Interviewer: The target is the ToxB-like N-terminal ascomycota domain-containing protein from the Colletotrichum gloeosporioides species complex.

Target sequence: MRATLLVILTTCFAGVTIAQQTACQIELLNINQEVVDSVCIPCDSTRAMRDATAPHGAVNYQVHVDSNCGVGLDRGNLVNGATFRSAGPCTP

Starting antibody Fv: VH: EVKLEESGAELVRPGASVTLSCAASGYTFTKSTLHWVKQPPVGGLEWIGTLDPLKGRPAYNQNFKGRATLTADKSSSTAYMELRSLTSEDSAVYYCTRDVLKDDDGDSYFYIDYWGQGTSVTVSS VL: DIQMTQSPSSLSASLGGKVTITCQSSQDIDNYVGWYQHKPGKGPRLLIHYASNLQPDIPSRFSGSGSGRDYSFSISNLEPEDTATYYCLQSLSSPYTFGAGTKLELK

Structure prediction before any mutation:
Amino acid sequence: MRATLLVILTTCFAGVTIAQQTACQIELLNINQEVVDSVCIPCDSTRAMRDATAPHGAVNYQVHVDSNCGVGLDRGNLVNGATFRSAGPCTP
Amino acid sequence: EVKLEESGAELVRPGASVTLSCAASGYTFTKSTLHWVKQPPVGGLEWIGTLDPLKGRPAYNQNFKGRATLTADKSSSTAYMELRSLTSEDSAVYYCTRDVLKDDDGDSYFYIDYWGQGTSVTVSS
Amino acid sequence: DIQMTQSPSSLSASLGGKVTITCQSSQDIDNYVGWYQHKPGKGPRLLIHYASNLQPDIPSRFSGSGSGRDYSFSISNLEPEDTATYYCLQSLSSPYTFGAGTKLELK
């Protein structure tokens, strides 16, 4: 039983929500604020994301997502003015 | 020269725990992640999990969650895997591996490029 | 989880010949696939990363190709040292998953 789907829909005014493990839609943006990759990543997992628009060749990132849609890199740093943005919960 | 020196063979009883070590040298330990991979006597390779040694943040294969714990000691450049509640199905060779980020000719890539020699674990009653 | 279906499971081939091994993923993996050679008593050796990029010390008779869900690995001008088990590995997302392996023997 997936309490996230049912409980969230039925209890939004009561303020009582019990969420199962969720996934988060993560967007990778370049320096021009364009979304260059967008992926639904389950919590506590890793996923490759790619900026093919980078000026000196494509950049691959190994991305980790926590339960609060917090995004981190398993190694390296964001380069070329790139940023991550959480676009909220999603279904993988 | 990159080296991943894994701990020696283990003979253990069912229900026990084992901790395997992987001592890294020849590169900056915190600049790469480490993975652990299982090779049973029959069958192929199975990924156990990964660990970012700088942040100590693991990700696990669901088949090993609750039984495996990945850690690292930055001061000794050594990664560890504890595997608990052993059964005969855990008898296998266990590899530690390095996952690198390489920049070359414009593109950057990450991949598992180096494997330790493996540690044999035998679980027998 | 992404499944990697590797074929064939075993091969016999003649010196100087050519073999091709395939991996099909259960979903698009955007070339996040590596090919590994594994000989008994040693850790696997990386031959090719990102579907087609040959590692620096690997002879050019090894090659890889593919996209989407379908990937191929070939060895030409087979030598006795090529006797080994070969694996594909997807590294797009955790859990990382291997193909079942292909055992290659030279006659």

Designer: All structures are predicted, and each outcome reflects a model's assessment of the interface rather than a measurement.

Interviewer: Numbering sequentially along each chain, what does heavy Leu101→His do?

Designer: The design is about as likely to bind, by the model. Leucine only grazes target Asn60, Arg75 and Gly76, and histidine makes no lasting contact. Target Arg75 loses its bonds to heavy Asp99 but gains one to the heavy Lys31 backbone. The parent stays.

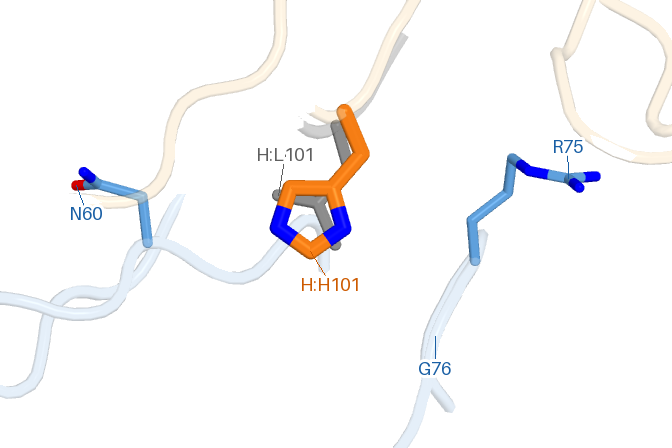
Heavy Leu101→His near target Asn60, Arg75 and Gly76, with the old side chain gray, the new orange and the target blue. The close-ups each come from a single predicted structure, whose polar contacts are dashed; some don't hold up in repeat predictions, and the text doesn't count them.

Interviewer: And heavy Thr33→Ser?

Designer: The model finds this more likely to bind, and it becomes the parent. Threonine rests against target Asp74 and Arg75, whereas serine hydrogen-bonds to Arg75. Dropping the methyl group may give the hydroxyl room to reach it.

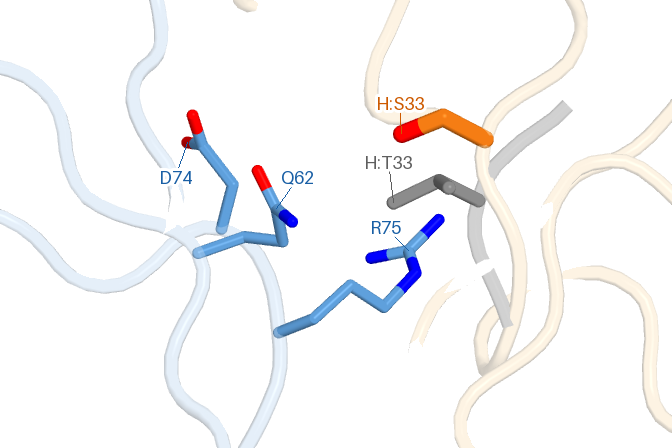
Heavy Thr33→Ser with target Gln62, Asp74 and Arg75.

Interviewer: What about heavy Ser33→Ala and Ser108→Gln, with light Leu92→Met and Ser94→Gly?

Designer: Far less likely to bind, by the model. Alanine cannot keep the hydrogen bond to target Arg75, and the antibody docks differently. Heavy 108 trades target Ala58 for Ala48, while light 92 and 94 leave target Ala48 and Thr46 for Asn60 and Ala58. No single substitution can be blamed.

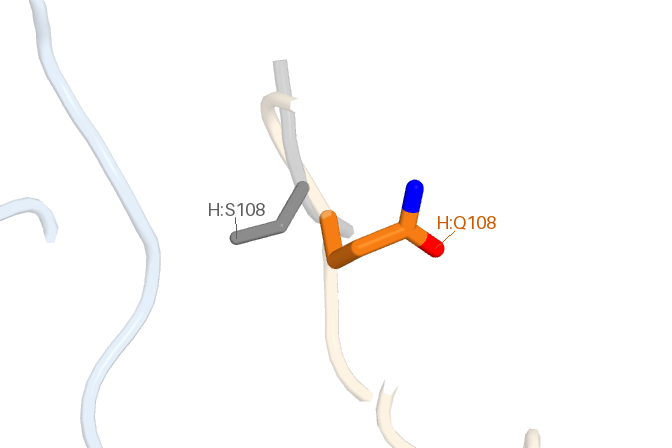
Heavy Ser108→Gln, with the parent overlaid on the variant's pose and no target residue near enough to draw.

Interviewer: Heavy Ala59→Met with light Tyr50→Val?

Designer: The modelled likelihood of binding hardly moves, so the parent stays. Methionine reaches across target Asp44, Ser45 and Thr46, while valine gives up tyrosine's faint contact with target Arg50. The effects may be small or may cancel.

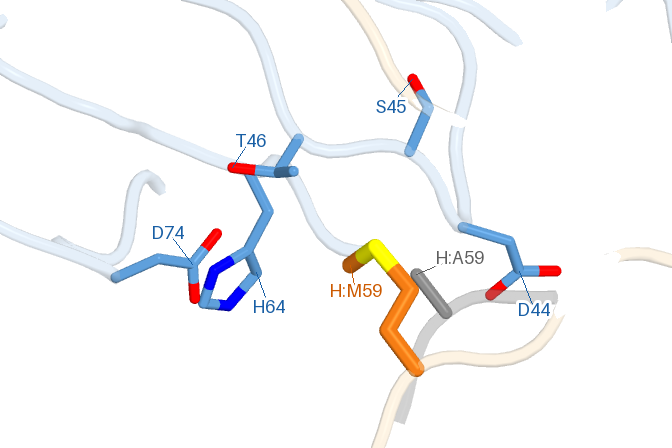
Heavy Ala59→Met with target Asp44, Ser45, Thr46, His64 and Asp74.

Interviewer: How about heavy Ser32→Asn and Phe110→Met, plus light Asp30→Asn and Leu92→Lys?

Designer: The model rates that much less likely to bind and cannot place it reliably. In the parent, heavy Phe110 meets target Gln62 and light Leu92 lies against target Arg47. Lysine beside that arginine could be repelled, but that is only a guess.

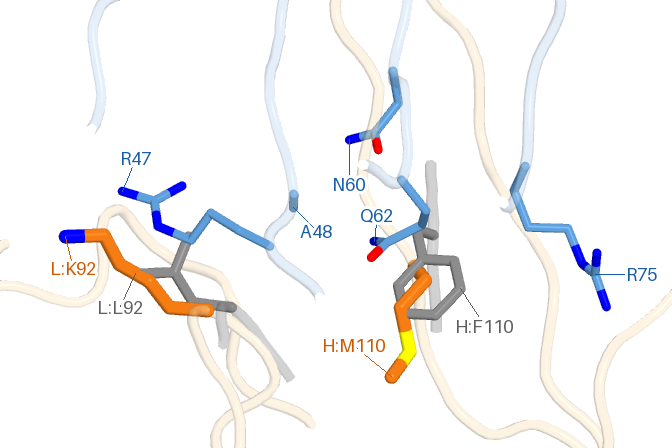
Light Leu92→Lys and heavy Phe110→Met overlaid on the parent's pose, with target Arg47, Ala48, Asn60, Gln62 and Arg75.

Interviewer: Heavy Asp52→Ser together with light Tyr32→Trp?

Designer: Binding becomes more likely, by the model, and both carry forward. Aspartate forms a salt bridge with target Arg75 but sits near the negative target Asp74. Serine removes that repulsion and hydrogen-bonds to the Asp74 backbone. Tryptophan gives up tyrosine's hydrogen bond to target Asn60, yet still covers it and Ala48. Either substitution could drive the gain.

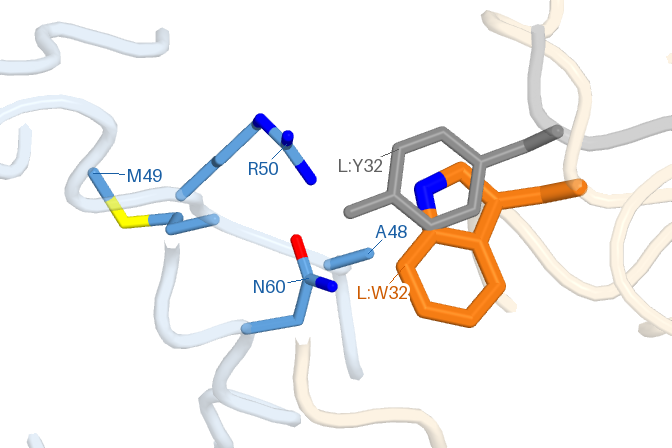
Light Tyr32→Trp with target Ala48, Met49, Arg50 and Asn60.

Interviewer: What happens with heavy Ser33→Asp, Leu101→Ala and Ser108→Leu, and light Tyr96→Ala?

Designer: It is far less likely to bind, by the model, with no dependable placement. The substitutions remove the heavy Ser108 hydroxyl, which bonds to the target Asn60 backbone, and light Tyr96's bond to target Gln62. Those losses plausibly contribute.

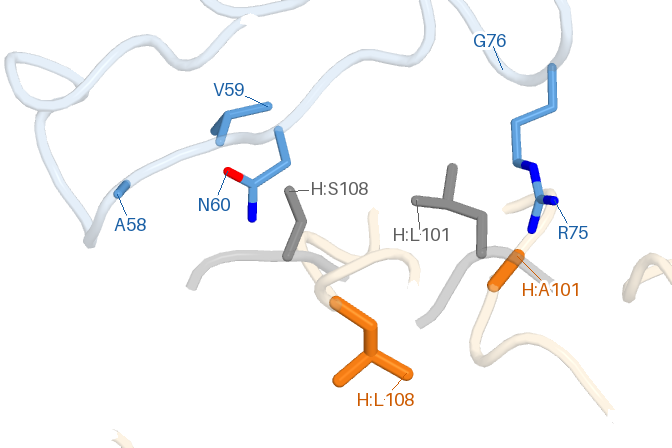
Heavy Ser108→Leu and Leu101→Ala with target Ala58, Val59, Asn60, Arg75 and Gly76.

Interviewer: Light Trp32→Glu alone?

Designer: The model makes binding much less likely. Tryptophan's broad ring covers target Ala48 and Asn60, which glutamate merely brushes. This patch apparently wants an aromatic surface over a smaller, charged group.

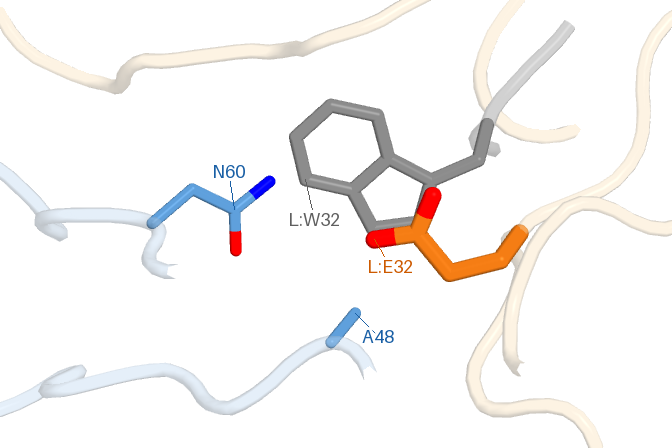
Light Trp32→Glu with target Ala48 and Asn60.

Interviewer: Heavy Ser33→Glu, Val100→Leu and Leu101→Glu, with light Ser94→Arg?

Designer: This design is far less likely to bind, by the model. Heavy Glu33 gains a salt bridge to target Arg75, and heavy 100 and 101 stay marginal. Light Arg94 reaches target Gln62 but loses serine's hydrogen bonds to Thr46, and heavy Ser52 leaves target Asp74. Long side chains may disrupt these close fits.

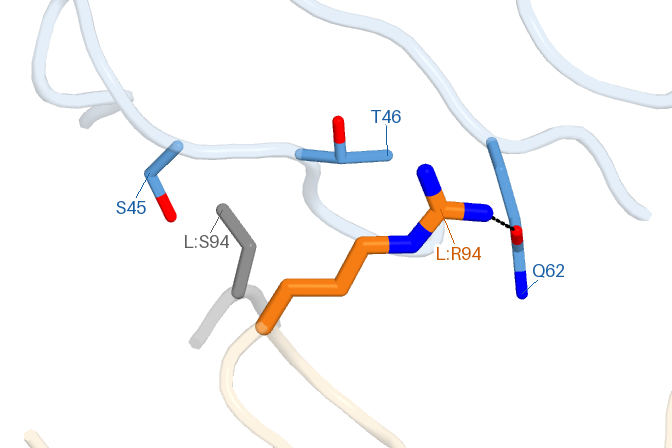
Light Ser94→Arg with target Ser45, Thr46 and Gln62.

Interviewer: Heavy Ala59→Asn and light Ser93→Glu?

Designer: The model sees binding as about equally likely, so neither is kept. Asparagine settles against target Thr46, and glutamate adds a salt bridge to target Arg47, which serine only touches. Heavy Ser52 again leaves target Asp74, perhaps offsetting these additions.

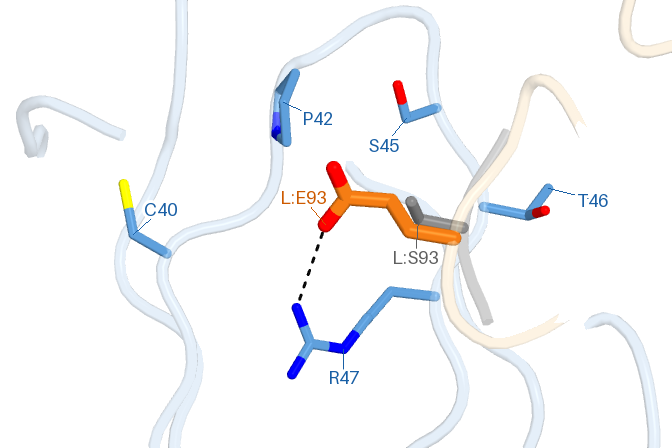
Light Ser93→Glu with target Cys40, Pro42, Ser45, Thr46 and Arg47.

Interviewer: Heavy Ser108→Asp with heavy Phe110→Leu?

Designer: Much less likely to bind, the model says. Phenylalanine spans target Ala48, Asn60, Tyr61, Gln62 and Arg75, while leucine keeps only Gln62. Aspartate loses serine's bonds to the target Ala58 and Asn60 backbones. Both losses could matter.

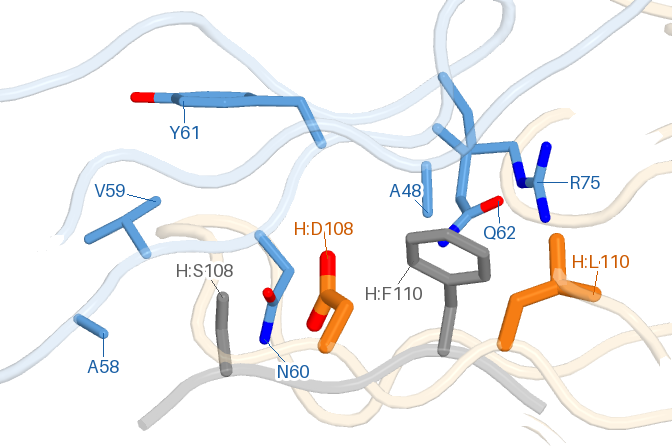
Heavy Phe110→Leu and Ser108→Asp with target Ala48, Ala58, Val59, Asn60, Tyr61, Gln62 and Arg75.

Interviewer: What of heavy Lys55→Asn and Tyr111→Phe, with light Leu92→Ile and Ser94→Thr?

Designer: By the model, this is more likely to bind, and it becomes the parent. Asparagine hydrogen-bonds to target Asp74 and the Leu73 backbone, which lysine only skims, and heavy Pro53 and Leu54 now lean on that stretch. Light Thr94 keeps the bonds to target Thr46 and adds one to Ser45. Light Ile92 preserves leucine's contacts, and heavy 111 makes no stable contact either way. The credit belongs to the set.

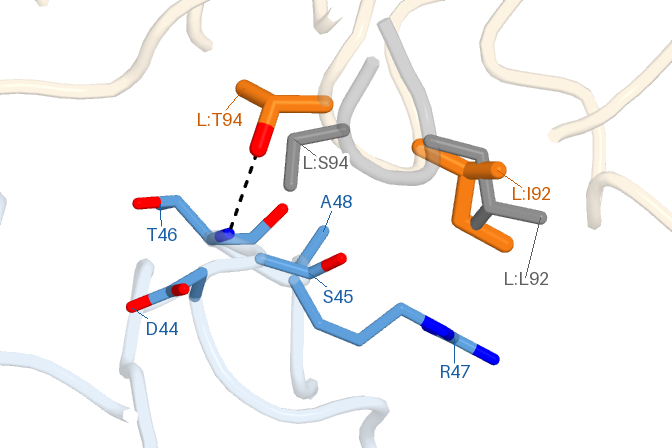
Light Ser94→Thr and Leu92→Ile with target Asp44, Ser45, Thr46, Arg47 and Ala48.

Interviewer: Heavy Arg57→Tyr, Asp99→Asn, Leu101→Glu and Asp107→Glu?

Designer: The model judges it less likely to bind. Tyrosine loses arginine's salt bridge to target Asp74 and hydrogen bonds to Asp44 and Thr46. Heavy Asn99 holds target Arg75 without the charge pairing, heavy Glu107 keeps the bridge to target Arg50, and heavy 101 remains peripheral. The lost salt bridges are plausible causes.

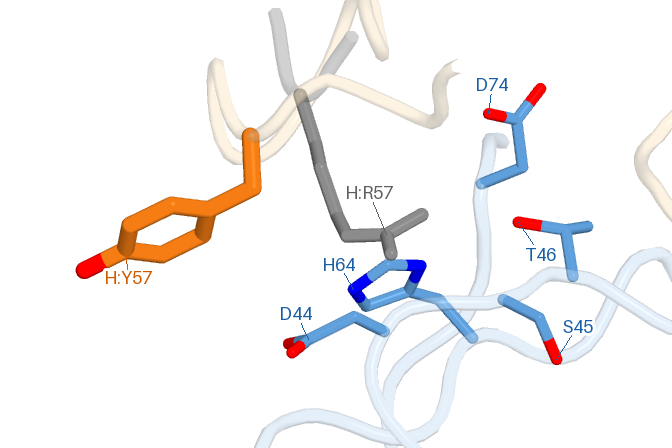
Heavy Arg57→Tyr with target Asp44, Ser45, Thr46, His64 and Asp74.

Interviewer: Heavy Phe110→Ile by itself?

Designer: Binding is less likely, by the model. Isoleucine keeps target Asn60, Gln62 and Arg75 but misses Tyr61, and heavy Ser33 loses its bond to Arg75. A branched chain seems to fill this site less well than a flat ring.

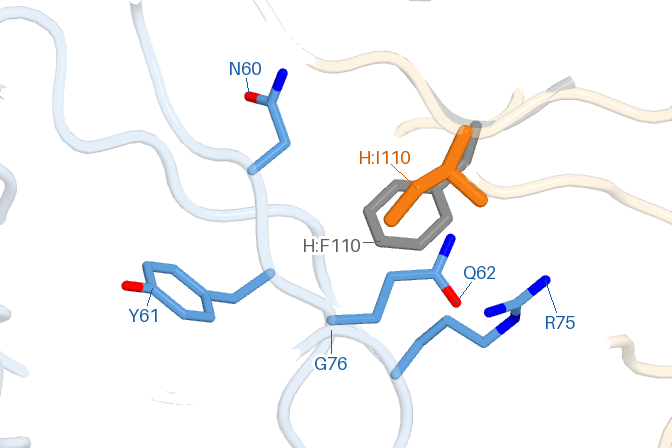
Heavy Phe110→Ile with target Asn60, Tyr61, Gln62, Arg75 and Gly76.

Interviewer: And heavy Phe110→Lys?

Designer: That leaves it far less likely to bind, by the model. Lysine hydrogen-bonds to target Gln62 but loses most of the ring's contacts, and the pose shifts. Its positive charge lies beside target Arg75, which probably compounds the lost packing.

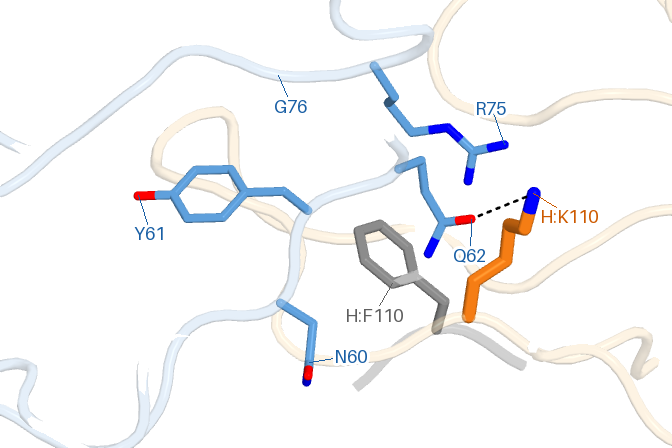
Heavy Phe110→Lys with target Asn60, Tyr61, Gln62, Arg75 and Gly76.

Interviewer: Heavy Asp107→Asn and Phe110→His, with light Asp30→Asn and Ile92→Val?

Designer: The model finds binding much less likely and gives no trustworthy arrangement. Heavy Asn107 lacks the charge that pairs with target Arg50, and histidine is smaller and more polar than phenylalanine. Either could contribute, as could the light substitutions near target Arg47.

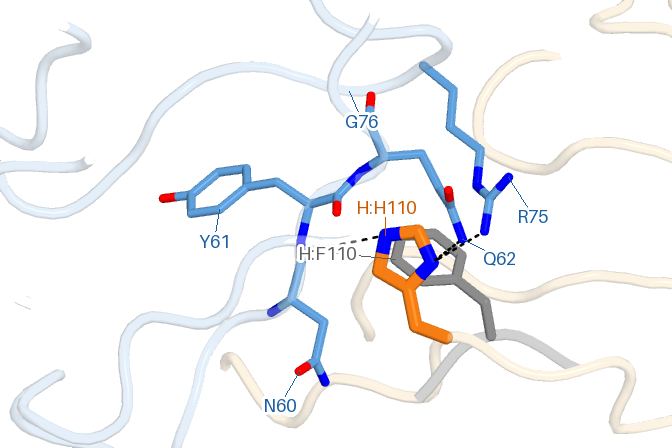
Heavy Phe110→His with target Asn60, Tyr61, Gln62, Arg75 and Gly76.

Interviewer: Which design is best overall?

Designer: The one carrying heavy Thr33→Ser, Asp52→Ser, Lys55→Asn and Tyr111→Phe, with light Tyr32→Trp, Leu92→Ile and Ser94→Thr. Its predicted interface is confident, and by the model it is far more likely to bind than the start.

Its sequence: VH: EVKLEESGAELVRPGASVTLSCAASGYTFTKSSLHWVKQPPVGGLEWIGTLSPLNGRPAYNQNFKGRATLTADKSSSTAYMELRSLTSEDSAVYYCTRDVLKDDDGDSYFFIDYWGQGTSVTVSS VL: DIQMTQSPSSLSASLGGKVTITCQSSQDIDNWVGWYQHKPGKGPRLLIHYASNLQPDIPSRFSGSGSGRDYSFSISNLEPEDTATYYCLQSISTPYTFGAGTKLELK

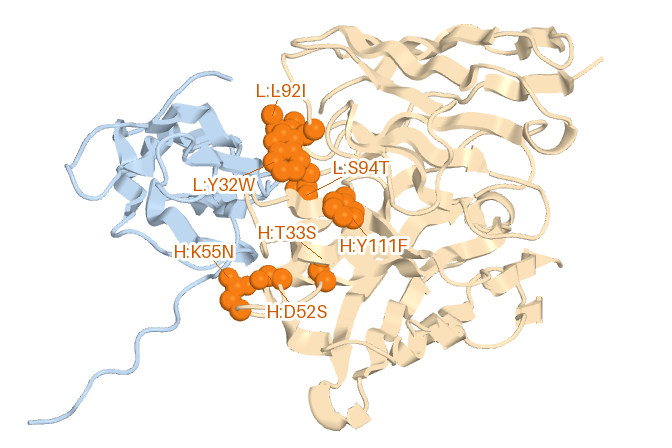
The whole final complex, with the target pale blue, the binder pale orange and side chains differing from the start as orange spheres.

Interviewer: What does this target want from a binder?

Designer: The predictions favor aromatic rings on either side of target Asn60: phenylalanine at heavy 110 and tryptophan, or the original tyrosine, at light 32. Around target Asp74 and Arg75, they favor small, neutral hydrogen-bonding groups, starting with heavy Ser33.

Support for the rest comes from contacts and grouped substitutions. Heavy Ser52 and Asn55 suit the same patch, while heavy Arg57, Asp99 and Asp107 pair with target Asp74, Arg75 and Arg50. Heavy Ser108 and light Ile92 and Thr94 bond to the target backbone, and light Tyr96 holds target Gln62.

The predictions argue against an aliphatic or positive side chain at heavy 110, glutamate at light 32, and trading close backbone hydrogen bonds for longer side chains, even when a new salt bridge appears.